Designing a nanobody against a grass LRR protein

The target is a disease resistance R13L4/SHOC-2-like LRR domain-containing protein from Poaceae, possibly a single domain of it.

Target sequence: MPLDQLPESRHFPQGLRELRLFADAIQQDPMPILEKLPCLVVLWLQGYNGRTMVCSAQGFPRLQELRLSFLSVEEWRMEVEAMPRLSRLMIFDFFNMKKLPEGLLHLPSLKELELVRMYYLDSEDDITWKKLEGKGCKVGH

Starting nanobody, numbered sequentially along the chain: QVQLQESGGGLVQPGGSLRLSCAASGSISNVNGLGWYRQPPGKQREWVATILTQGGTFYADSVKGRFAISRDNAKNTVYLQMNDLKPEDTAVYYCNASFGPFESWGQGTQVTVSS

Every structure and binding outcome here comes from prediction, and none has been measured.

Would you keep or drop G to R at position 56, in CDR2, where the glycine backbone hydrogen-bonds to the target's D24? Drop it; predicted binding suffers. The arginine hydrogen-bonds to the target's N49, S72 and Y48 backbone, but its own link to D24 is gone. The new bonds apparently cannot make up for the glycine's close fit.

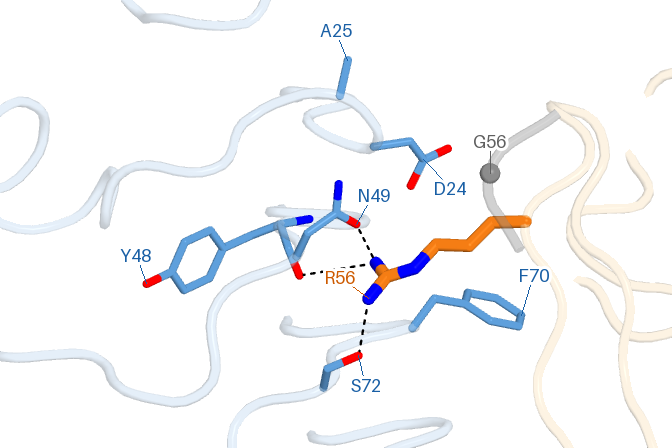
G to R at position 56 near target D24, N49 and S72, with the old side chain gray, the new one orange and target residues blue. Throughout, dashed lines are the polar contacts of just the one model drawn; the text counts only contacts that most of the models share.

Does F to L at position 58, a CDR2 residue resting on the target's F95, strengthen or weaken the complex? It weakens it in the prediction. Leucine touches the target's A25, N49 and F70 as well as F95, so the contacts alone don't explain the drop.

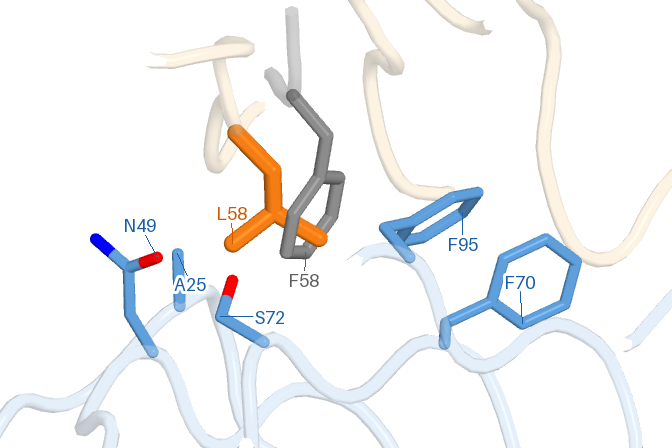
F to L at position 58, with target A25, N49, F70 and F95.

What is the effect of F to M at position 58, replacing that same ring against the target's F95? Favourable: computed binding improves, and this variant becomes the template, the design that further replacements build on. Methionine keeps F95 and reaches the target's N49, L71 and S72. Its flexible, unbranched chain probably follows this surface better than leucine or a ring.

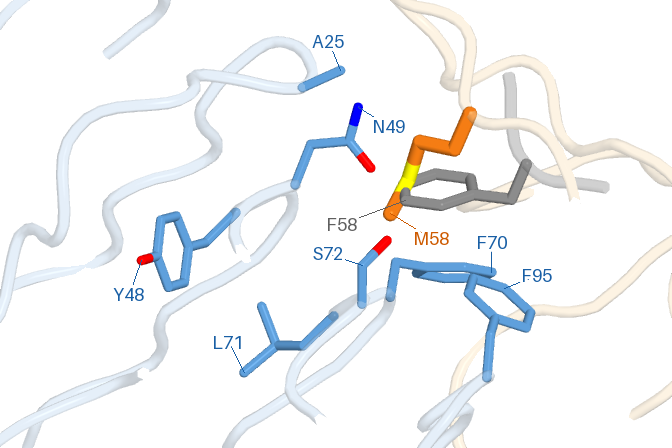
F to M at position 58, with target N49, L71, S72 and F95.

Would G to A at position 33 with P to Y at position 101 be a gain or a loss? The CDR1 glycine grazes the target's F70, and the CDR3 proline makes a backbone hydrogen bond to the target's R117. It is a predicted gain, and both replacements enter the template. Alanine packs against F70, while tyrosine lies across the target's F92, E114 and V116. Either could be helping by burying more surface.

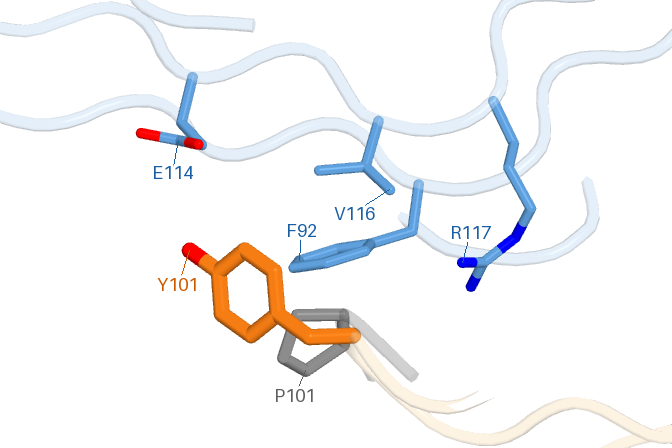
P to Y at position 101, with target F92, E114, V116 and R117.

Can I order Y to L at position 101, replacing the ring on the target's F92, E114 and V116, without worrying about binding? No, it is expected to drop. Leucine retains only F92, suggesting that this patch needs the reach of a broader side chain.

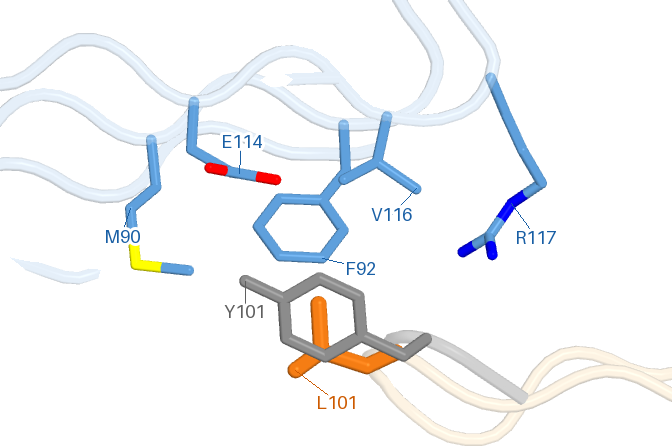
Y to L at position 101, with target F92, E114 and V116.

Would you keep M to F at position 58 combined with Y to R at position 101? The methionine spans the target's N49, F70, L71, S72 and F95, and the tyrosine covers the F92 patch. Drop the pair; modelled binding suffers. Arginine forms a salt bridge with the target's E114 but gives up V116, and phenylalanine misses L71 and S72. Both may contribute, though phenylalanine has already fared worse than methionine.

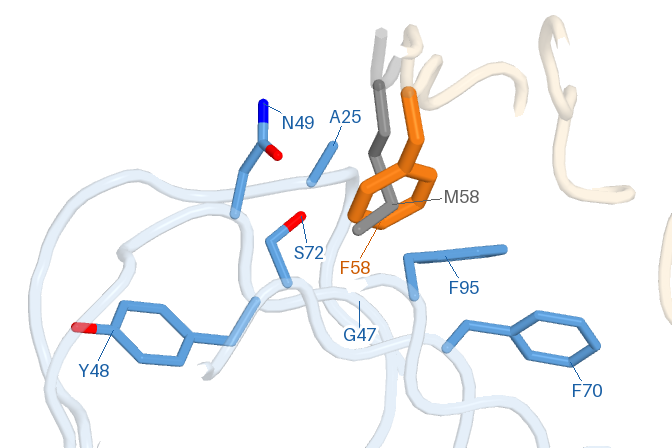
M to F at position 58, with target A25, G47, N49, F70 and F95.

Does G to A at position 56, the binder's backbone link to the target's D24, strengthen or weaken the complex? It weakens it sharply in the model. Alanine touches D24 without the hydrogen bond, and the binder's L52 loses the target's D24 and A25. As with arginine, a side chain here seems to disturb a fit that relies on glycine's small size or backbone freedom.

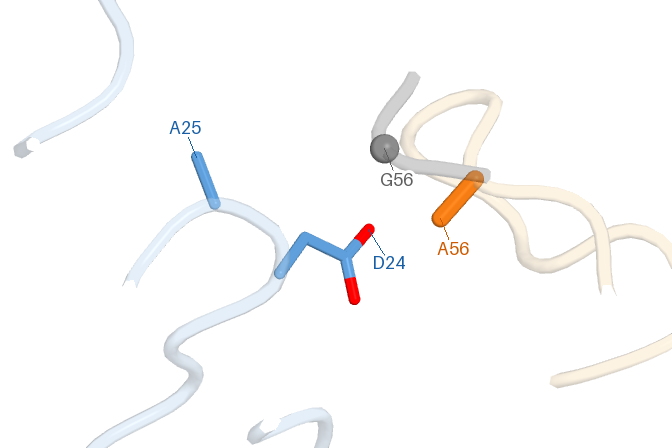
G to A at position 56, with target D24 and A25.

How is binding affected by L to R at position 52 with T to Y at position 57, both in CDR2? The leucine sits against the target's D24, A25 and F70, while the threonine only brushes A25 and N49. The predicted effect is very unfavourable. Arginine makes a salt bridge to D24 and tyrosine finds no lasting partner. The binder's G56 loses its bond to D24, so one or both may be unseating the loop.

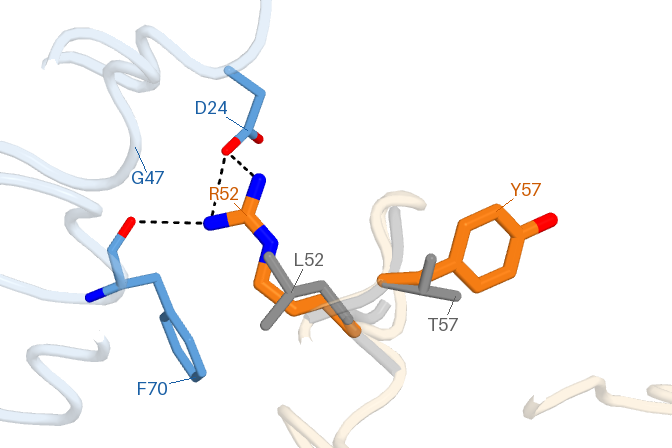
L to R at position 52 and T to Y at position 57, with target D24, G47 and F70 and the old binder overlaid on the new pose.

Would M to Y at position 58, where methionine stretches from the target's N49 to F95, be a gain or a loss? A large computed loss. Tyrosine keeps F95 and hydrogen-bonds to the target's N49 and D24 backbone, but leaves F70, L71 and S72. Polar bonds look like a poor substitute for that packing.

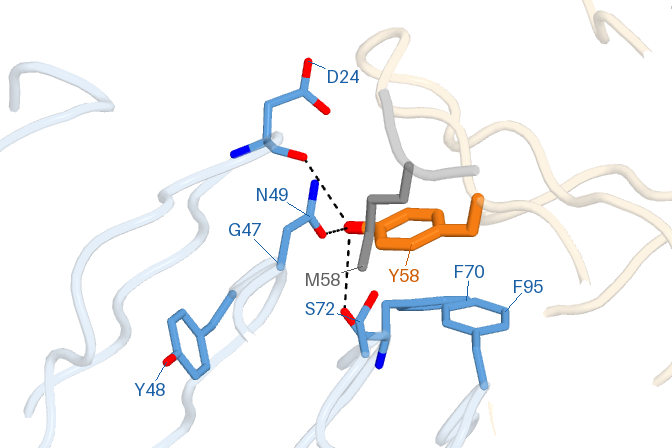
M to Y at position 58, with target D24, N49, F70 and F95.

Is it safe to order N to E at position 32, a CDR1 residue that hydrogen-bonds to the target's Q46 and touches F70? Yes, binding is predicted to improve, and this becomes the template. Glutamate keeps only F70, so its own contacts don't explain the gain. Elsewhere, the binder's E46 and W47 engage the target's Y120, and the binder's E103 trades a salt bridge with R117 for a hydrogen bond to Y119.

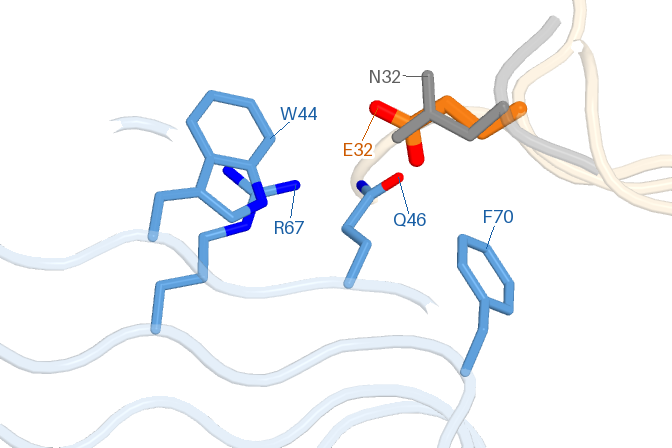
N to E at position 32, with target Q46, R67 and F70.

Would you keep or drop S to T at position 98, in CDR3, where serine skims the target's F70 and R117? Either way; predicted binding hardly shifts, and the template keeps serine. Threonine packs against R117, apparently too modest an addition to matter.

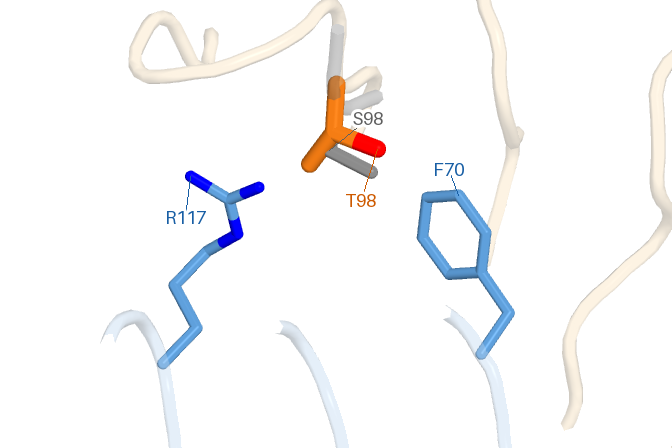
S to T at position 98, with target F70 and R117.

Does N to G at position 96, a CDR3 residue in faint contact with the target's Y119, strengthen or weaken the complex? Neither, as modelled, so the template stands. Glycine has no steady partner and several contacts shuffle elsewhere, suggesting that the asparagine contributes little.

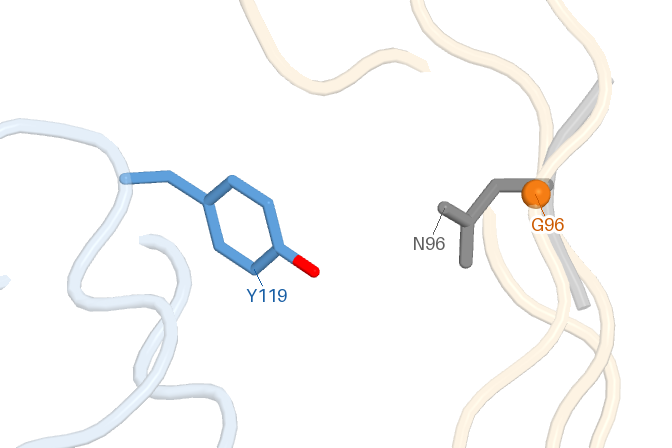
N to G at position 96, with target Y119.

What comes of L to F at position 52 with G to N at position 100? The leucine bridges the target's D24, A25 and F70, and the CDR3 glycine bonds to the target's R117 through its backbone. Predicted binding suffers badly. Phenylalanine leaves D24 and A25 for the target's Q46 and G47, while asparagine keeps the backbone bond and adds one to R67. The ring may be too bulky, but the two effects can't be separated.

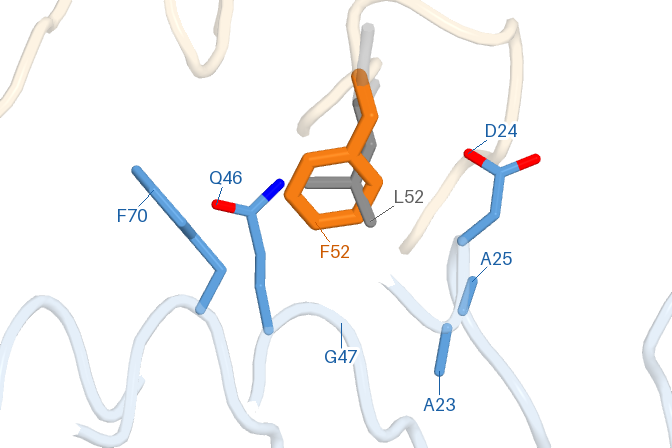
L to F at position 52, with target D24, A25, Q46, G47 and F70.

Would M to K at position 58 be a gain or a loss, with methionine now on the target's A25, N49, F70, L71, S72 and F95? A heavy predicted loss. Lysine hydrogen-bonds to the target's N49 and the backbone of G47, Y48 and F70, but abandons A25, L71 and S72. It shares methionine's flexibility, so the cost probably lies in burying a charge.

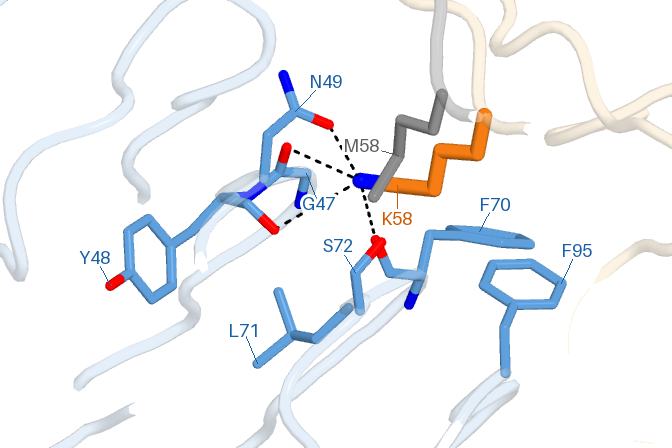
M to K at position 58, with target G47, Y48, N49, F70 and F95.

Can I order Q to T at position 54 with G to S at position 56, two CDR2 residues contacting the target's D24, without losing binding? No, it is expected to fall steeply. Both new residues hydrogen-bond to D24 and threonine adds the target's F22, but the glycine's backbone bond disappears. Earlier results at position 56 make serine the likelier cause, though threonine is untested alone.

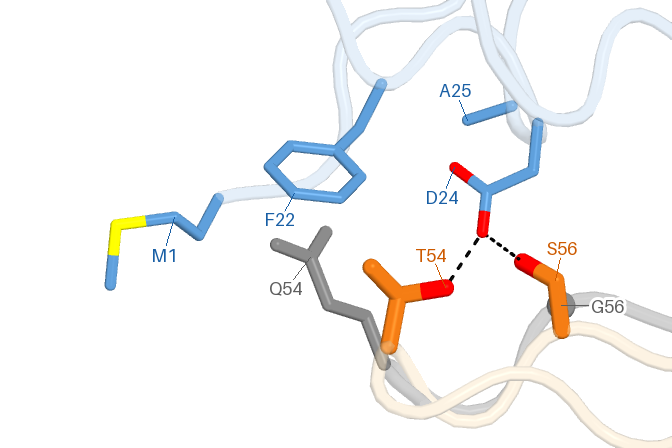
Q to T at position 54 and G to S at position 56, with target F22, D24 and A25.

Would you keep N to W at position 96 with F to L at position 99? In CDR3, the asparagine just grazes the target's Y119 and the phenylalanine has no steady contact. Either way; computed binding is about level, and the template is unchanged. Tryptophan reaches the target's D93 and F95, while leucine stays unengaged. With glycine also tolerated, position 96 looks permissive.

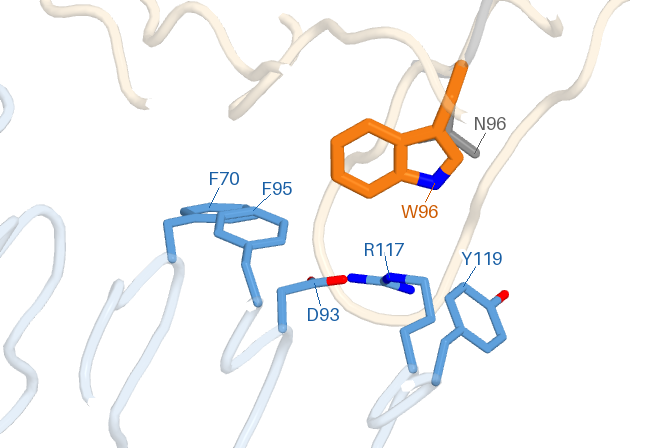
N to W at position 96, with target D93, F95 and Y119.

Does L to R at position 52 with F to G at position 102 strengthen or weaken the complex? The leucine lies on the target's D24, A25 and F70, and the CDR3 phenylalanine lightly touches R117. The pair weakens it greatly in the prediction. Arginine moves to the target's S72 and F95, and glycine still only skirts R117. Losing leucine's anchoring is a plausible cause, although glycine could also loosen CDR3.

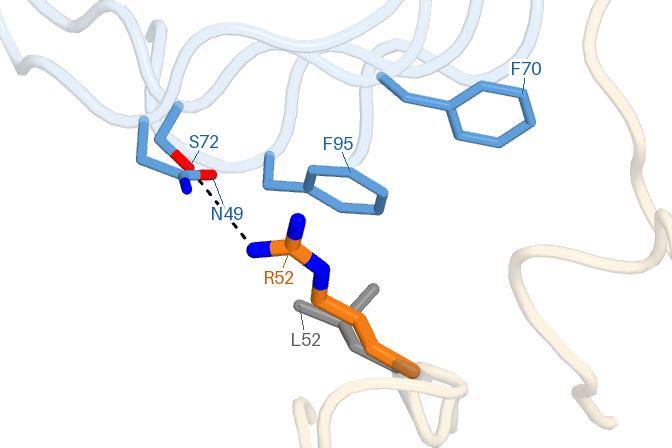
L to R at position 52, with target F70, S72 and F95 and the old binder overlaid on the new pose.

The best design carries E32, A33, M58 and Y101. It is predicted to bind far better than the starting nanobody, with a confidently modelled interface.

Final sequence: QVQLQESGGGLVQPGGSLRLSCAASGSISNVEALGWYRQPPGKQREWVATILTQGGTMYADSVKGRFAISRDNAKNTVYLQMNDLKPEDTAVYYCNASFGYFESWGQGTQVTVSS

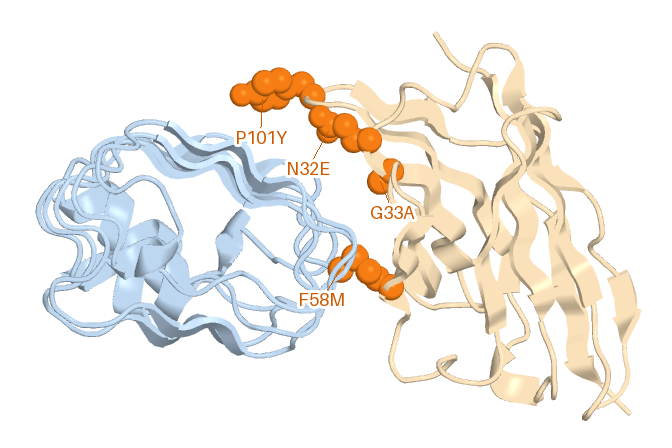
The final complex, with the target pale blue, the binder pale orange and side chains that differ from the start as orange spheres.

The predictions favor a binder that covers the target's F70 and F95 while holding its D24 loop close. That means glycine at binder position 56 for the backbone bond to D24, and flexible, uncharged methionine at 58. Leucine is the safest choice at 52, although its replacements were only tried in pairs. Glutamate at 32 and alanine at 33 sit against F70, with alanine's own contribution unresolved.

In CDR3, the predictions favor a broad tyrosine ring at 101 over the target's F92, E114 and V116, beside the backbone bond from binder G100 to R117. The framework adds contacts to the target's F95, Y119 and Y120, and a salt bridge from binder D61 to R51. Binder positions 96, 98 and 99 appear tolerant. The changes to avoid are a side chain at 56, a charge, ring or branched chain at 58, and trading snug packing for extra hydrogen bonds or salt bridges.